# Editing a minibinder against an acetyltransferase-like protein

The target is an acetyltransferase-like protein from Rhodobacterales.

Target sequence: MDEIVLRFATRADTEAVTCLVAEAFAIYTPKIGKPPAPVFYDYGALIETGLVSVAIAGAEVLGMVYLYAQDGGTAMLDVLAVAEAAQGRGLARLLITRAEEQARRMGAQRIDVYTNVVMEGPLVLYPKLGFSETHRGESDGYQRVHFSKEL

Starting binder: SIFKGEKDRRKYHRKRLRFAQKYLKEAQEQLARGDTRKNSRKAIIKWIEILKLMIKNRKGKLA

Backbone model:
């Protein structure tokens, strides 16, 4: 069994990352009535920013995370996706930990994240990882729950 | 690799291929019925493009 490797994504990862995100979020399309917003991002462009990381085993991209800096000394964890075959192996925790480290290197004192109210897995995961719910509301046509963690 | 062997790897990718094909059929039916809002229609078309990419990717994994 190949070891899991975390690294920044490169242009060569664009197709695999695009498909990974779409596949990871496909189960929420019936619940929300439309695909979640990350499905429609231009991952080639996001990878060019240097802010996308991937989790790799052999030839398989099994996970990804994308975050960016916000005004006010915070970072937004914008996309987290883990392949079905890799779920239950702690990959989400590894990717979130990497994102927190990256946020600290960018000078952020807090990391924010939100997820759709129907996404039961993430709603349970973030509190377990030390995030606190801050508010709920509609934005961009989605009903979202917002979390934050002090770094 | 997270797979126990080539048979296990192929079984996984075949399952994901069938999953994408199912969603593609459902999206195409939704578009043909025309029972979505105009903004939702553009989203469905883009979703269909992504589903076709997913199918291509899974076929490549099985080649």
């Amino acid at each position: 069994m190949d070891e899991i490797v975390l690294r920044f994504a490169t242009r060569a990862d664009t197709e695999a990352v695009t498909c990974l995100v779409a596949e990871a979020f496909a189960i929420y399309t019936p619940k929300i009535g439309k695909p979640p917003a990350p499905v429609f991002y231009d991952y080639g462009a996001l990878i060019e920013t240097g802010l996308v990381s991937v989790a790799i085993a052999g030839a398989e991209v099994l996970g990804m995370v994308y975050l960016y800096a916000q005004d006010g000394g915070t970072a937004m964890l914008d996309v987290l996706a883990v392949a079905e075959a890799a779920q239950g192996r702690g990959l989400a925790r590894l990717l979130i930990t990497r994102a927190e480290e990256q946020a600290r290197r960018m000078g952020a004192q807090r990391i924010d994240v939100y997820t759709n109210v129907v996404m039961e897995g993430p709603l349970v995961l973030y509190p377990k990882l030390g995030f606190s719910e801050t508010h709920r509301g509609e934005s961009d046509g989605y009903q979202r729950v917002h979390f934050s963690k002090e770094l | 690799s997270i797979f126990k062997g080539e048979k296990d790897r192929r079984k996984y990718h075949r399952k994901r291929l069938r999953f994408a094909q199912k969603y593609l059929k459902e999206a195409q039916e939704q578009l043909a019925r025309g029972d979505t809002r105009k903004n939702s229609r553009k989203a469905i078309i883009k979703w269909i493009e992504i589903l076709k990419l997913m199918i291509k990717n899974r076929k490549g994994k099985l080649a």

Every structure and binding outcome here comes from computation, and nothing has been measured.

## p.Tyr12Arg

Tyr12, in the binder's first helix, rests against target Ala85 and hydrogen-bonds to its backbone. Should p.Tyr12Arg be a priority when choosing binders to make?

No, predicted binding falls below that of the start, which remains the working design. The variant has no reliable placement on the target. A flexible, charged chain may cover alanine less well than a flat ring.

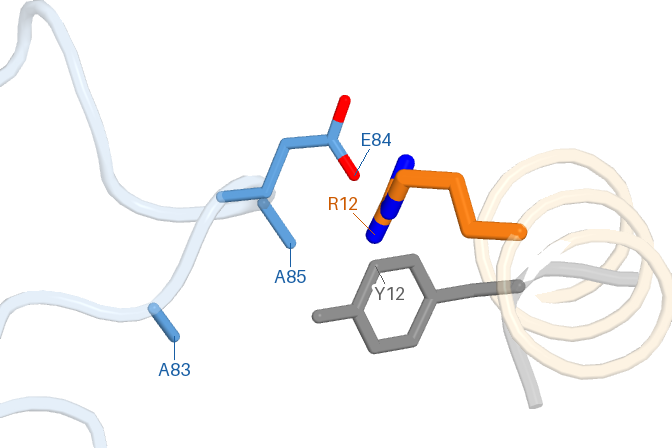
Binder edit p.Tyr12Arg, with the old side chain gray, the new one orange, and target Ala83, Glu84 and Ala85 blue. Only one of the repeated predictions is pictured each time, with dashes for its possible hydrogen bonds; the text goes by what most predictions agree on, which may be fewer bonds.

## p.Met54Glu

Met54, in the binder's second helix, touches target Cys19, Ala22 and Glu23. Is p.Met54Glu a help, a hindrance or neither?

A predicted hindrance. No dependable complex emerges, possibly because glutamate brings charge to a partly nonpolar patch and repels target Glu23.

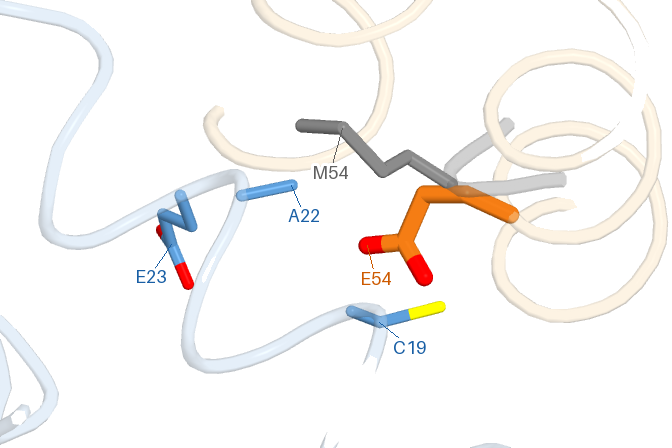
Edit p.Met54Glu beside target Cys19, Ala22 and Glu23.

## p.Met54Lys

Lysine now replaces the same methionine beside target Cys19, Ala22 and Glu23. How does p.Met54Lys compare with the working design?

Its predicted affinity falls short, and its placement is uncertain. Since both charges fare poorly, the patch probably prefers a nonpolar partner.

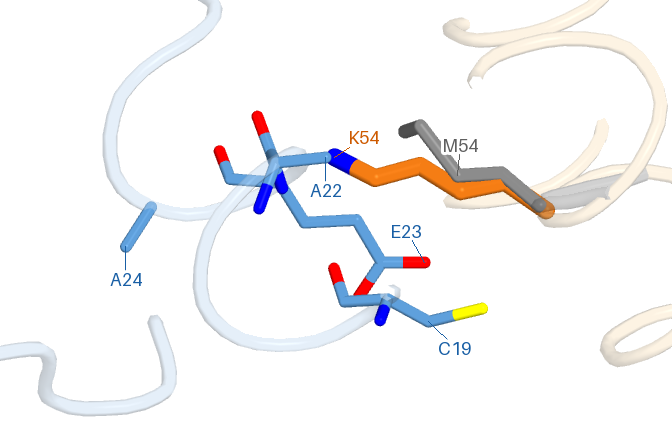
Edit p.Met54Lys, overlaid on the working design's pose, near target Cys19, Ala22 and Glu23.

## p.Tyr12Lys

This edit removes the binder ring and hydroxyl that meet target Ala85. Would you expect p.Tyr12Lys to help engagement?

No, it is predicted to hinder it, leaving no clear binding arrangement. As with arginine, positive charge near target Glu84 apparently cannot replace the tyrosine's contact.

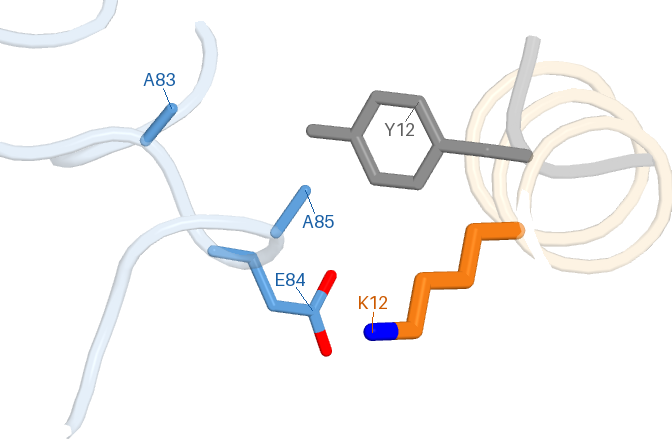
Edit p.Tyr12Lys beside target Ala83, Glu84 and Ala85.

## p.Arg58Asn

Arg58, in the binder's second helix, forms a salt bridge with target Glu23. Does p.Arg58Asn retain, exceed or fall short of the working design's binding?

It falls short in the prediction, with no trustworthy docking position. Asparagine is short and neutral, so losing the charge pair is a likely cause.

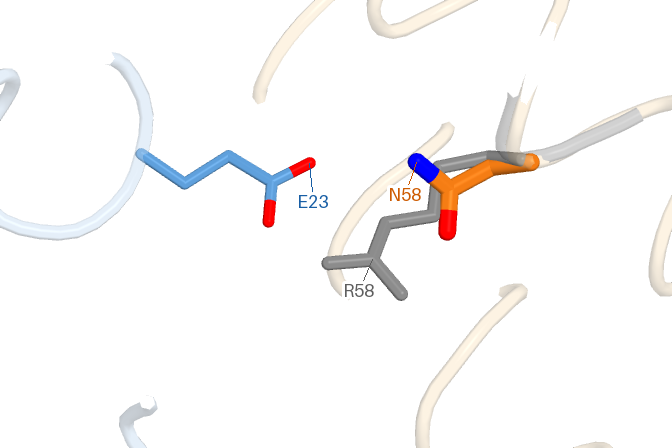
Edit p.Arg58Asn, overlaid on the working design's pose, near target Glu23.

## p.Leu53Ala

Leu53, in the binder's second helix, lies against Glu15, Thr18 and Cys19 on a target helix. Would p.Leu53Ala be a step backward?

Yes, computed binding worsens, and the complex is poorly defined. Alanine's methyl group probably cannot span the gap between the helices.

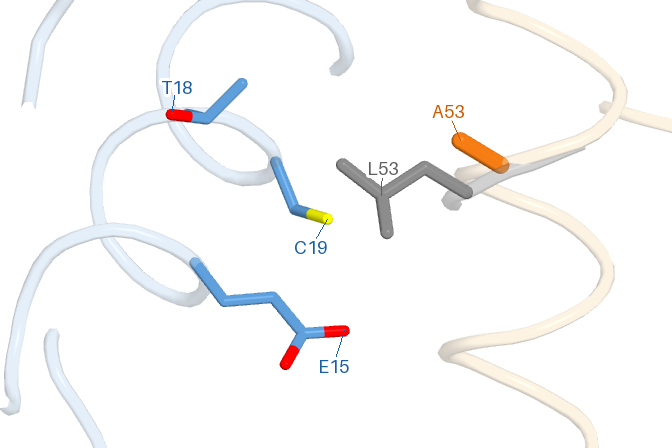
Edit p.Leu53Ala facing target Glu15, Thr18 and Cys19.

## p.Phe3Lys

Phe3, in the binder's opening loop, contacts target Glu60 and Ala85. Does p.Phe3Lys deserve priority?

No, predicted binding drops, and the binder's position is unresolved. Lysine could in principle pair with target Glu60, but the ring's broad nonpolar surface seems more useful.

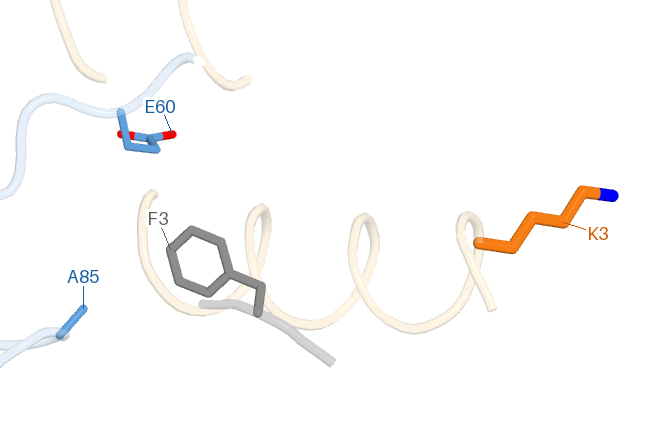
Edit p.Phe3Lys, overlaid on the working design's pose, near target Glu60 and Ala85.

## p.Trp47Ala

Trp47, in the binder's second helix, nestles among target Ala26, Pro35, Val39 and Phe40. What is your verdict on p.Trp47Ala?

A hindrance to modelled binding. No convincing fit appears, probably because alanine leaves much of this hydrophobic patch uncovered.

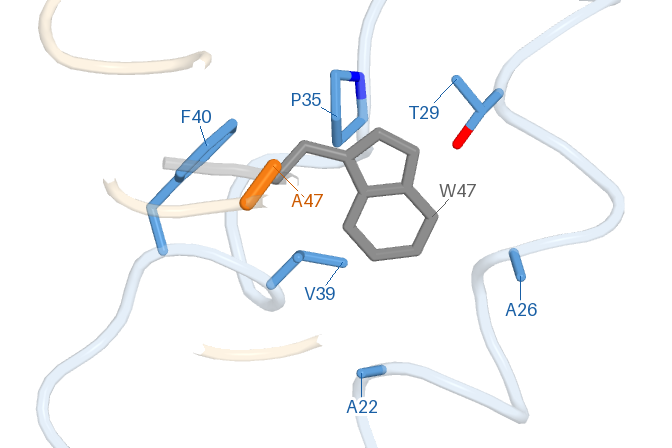
Edit p.Trp47Ala among target Ala26, Pro35, Val39 and Phe40.

## p.His13Arg

His13, in the binder's first helix, hydrogen-bonds to target Glu60. How does p.His13Arg measure up against the working design?

It trails in predicted affinity and cannot be placed with confidence. Arginine might seem a natural partner for glutamate, and the contacts do not explain the decline.

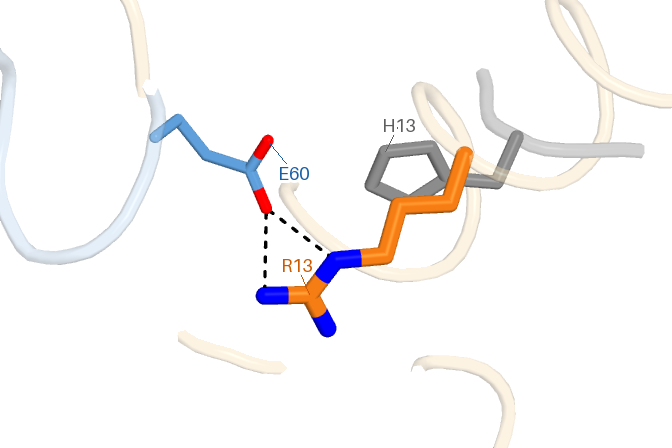
Edit p.His13Arg near target Glu60.

## p.Ile2Ser

Ile2, in the binder's opening loop, tucks against target Leu62, Ala85 and Arg89. Would you expect p.Ile2Ser to help?

No, predicted engagement suffers, and the bound arrangement is doubtful. Small, polar serine probably loses the nonpolar contact that holds this loop against the target.

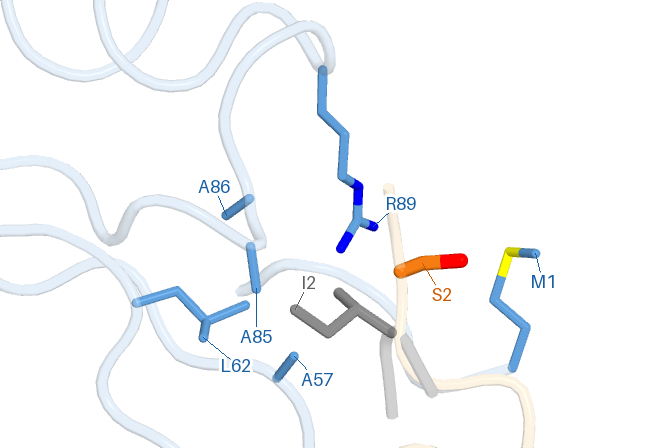
Edit p.Ile2Ser near target Leu62, Ala85 and Arg89.

## p.Met54Val

Binder Met54 still meets target Cys19, Ala22 and Glu23. Does p.Met54Val match, exceed or fall short of the working design?

It exceeds it in predicted binding and becomes the working design. Val54 touches target Cys19 and Glu23, while binder Trp47 picks up target Ala22. Binder Tyr12 loses its hydrogen bond to target Ala85. Unlike glutamate or lysine, valine keeps the position nonpolar, and its compactness may let the helix settle better.

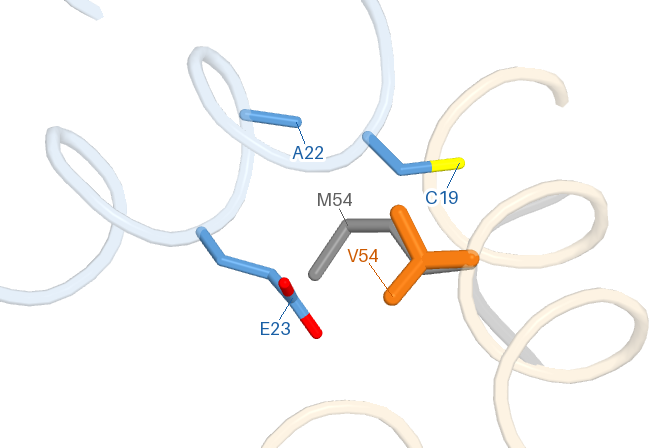
Edit p.Met54Val beside target Cys19, Ala22 and Glu23.

## p.Ser1Asp

Ser1, at the binder's tip, shares a backbone-to-backbone hydrogen bond with target Asp2. Would p.Ser1Asp set the binder back?

No, the prediction is more like standing still, and the working design keeps serine. Asp1 touches target Met1 but sits near the like charge of target Asp2, so gain and cost may cancel.

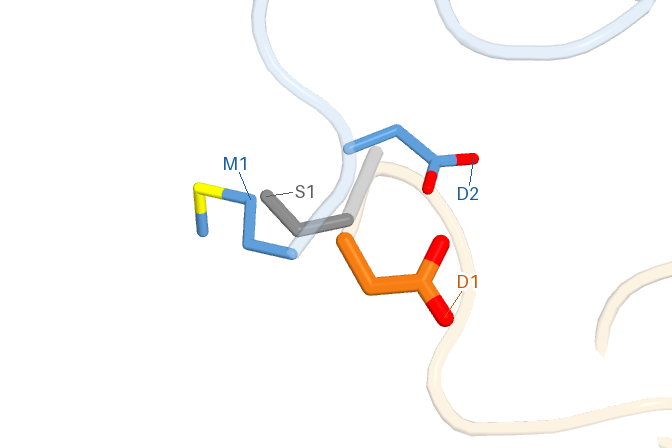
Edit p.Ser1Asp beside target Met1 and Asp2.

## p.Lys15Arg

Lys15, in the working design's first helix, forms a salt bridge with target Glu84. Should you prioritize p.Lys15Arg?

Yes, predicted binding rises, and the edit is kept. Arg15 preserves that bridge, while binder Arg16 gains one with target Glu23. Arginine's longer reach and broader charged group may position the helix more favorably.

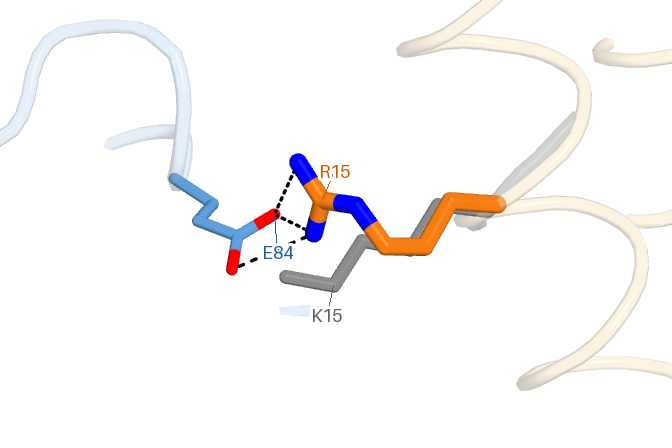
Edit p.Lys15Arg near target Glu84.

## p.Ile2Glu

Binder Ile2 still lies against target Leu62, Ala85 and Arg89. Does p.Ile2Glu help, hinder or do neither?

It greatly hinders predicted binding. Glu2 only grazes target Ala85 and Arg89. Binder Phe3 loses contact with target Ala85, binder Arg16 its bridge to target Glu23, and binder Lys61 its hydrogen bond to the backbone of target Ala59. Together with serine, this suggests that the site needs nonpolar bulk despite the nearby arginine.

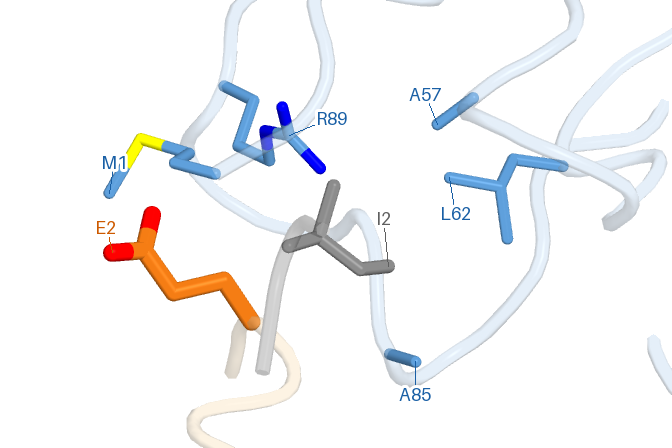
Edit p.Ile2Glu near target Leu62, Ala85 and Arg89.

## p.Arg16Leu

Arg16, in the binder's first helix, forms salt bridges with target Glu23 and Glu84. How does p.Arg16Leu compare with the working design?

Its computed affinity is lower, so arginine stays. Leu16 merely brushes target Glu23, and binder Lys61 loses its hydrogen bond to the backbone of target Ala59. This acidic neighborhood probably favors a long, positive side chain.

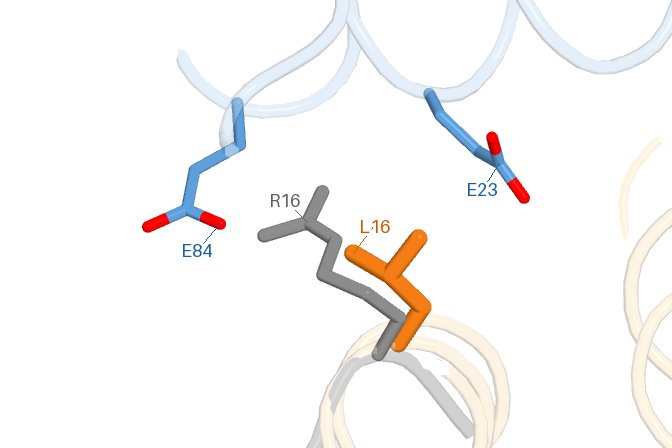
Edit p.Arg16Leu near target Glu23 and Glu84.

## p.Asn39Met

Asn39, in the loop between the binder's helices, touches target Lys34 and hydrogen-bonds to the backbone of target Gly33. Would you expect p.Asn39Met to aid engagement?

Yes, it is predicted to help, and it joins the working design. Met39 gives up the hydrogen bond and lies along target Lys34 and Pro35. Binder Arg16 loses its bridge to target Glu84, and binder Trp47 its contact with target Ala22. Nonpolar contact with the proline ring and lysine's carbon chain may outweigh these losses.

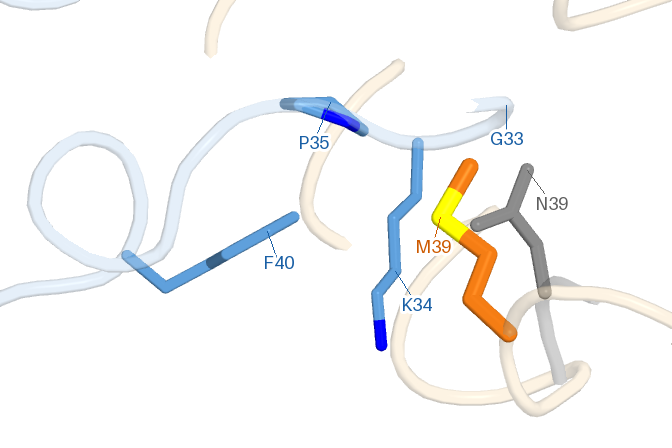
Edit p.Asn39Met beside target Gly33, Lys34 and Pro35.

## p.Ile50Trp

Ile50, in the binder's second helix, rests on target Val39. Would p.Ile50Trp be a step backward?

Yes, predicted binding worsens sharply, and isoleucine stays. No reliable complex forms in the model, perhaps because the large ring crowds a closely fitting surface.

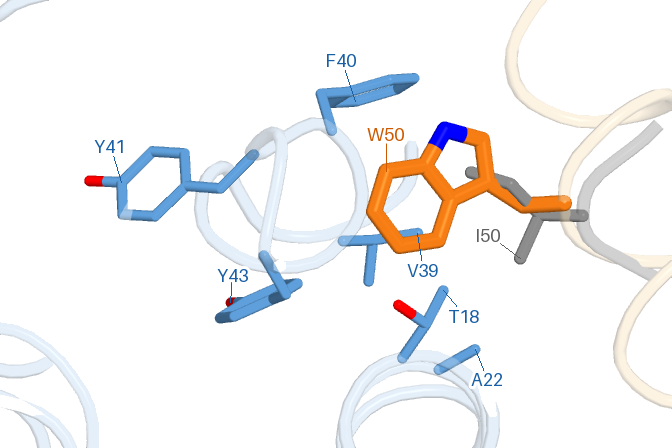
Edit p.Ile50Trp near target Thr18, Ala22, Val39 and Phe40.

## The resulting design and the target's preferences

The best design overall carries p.Lys15Arg, p.Asn39Met and p.Met54Val. Its predicted binding is far better than the start's, and its interface is modelled with confidence.

Final binder: SIFKGEKDRRKYHRRRLRFAQKYLKEAQEQLARGDTRKMSRKAIIKWIEILKLVIKNRKGKLA

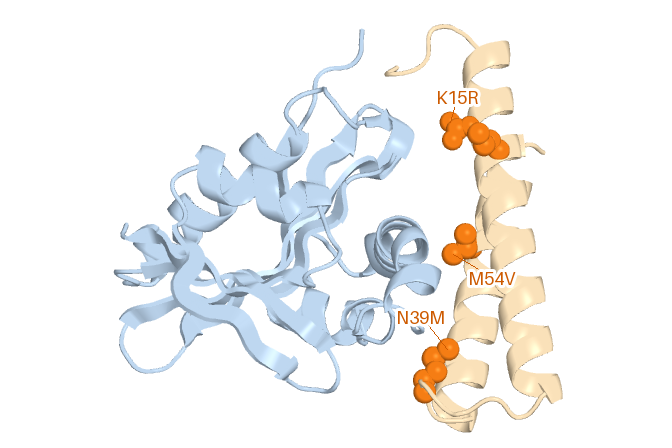
The whole final complex, with the target pale blue, the binder pale orange and side chains that differ from the start as orange spheres.

The predictions favor a nonpolar face of well-matched sizes on the binder's second helix. Large Trp47 covers target Ala26, Pro35, Val39 and Phe40, medium-sized Ile50 meets target Val39, and Leu53 and compact Val54 share target Cys19. Binder Met39 extends this face to target Pro35. Around target Ala85, they favor hydrophobic binder Ile2 and the aromatic rings of Phe3 and Tyr12.

Positive charge is favored at particular sites, with binder Arg15 pairing with target Glu84, and binder Arg16 and Arg58 with target Glu23. A nearby opposite charge is not enough, however. In the binder, the predictions argue against polar residues at 2, charge at 54, positive replacements at 3, 12 or 13, removing the charge at 16 or 58, shrinking 47 or 53 to alanine, and a bulky ring at 50.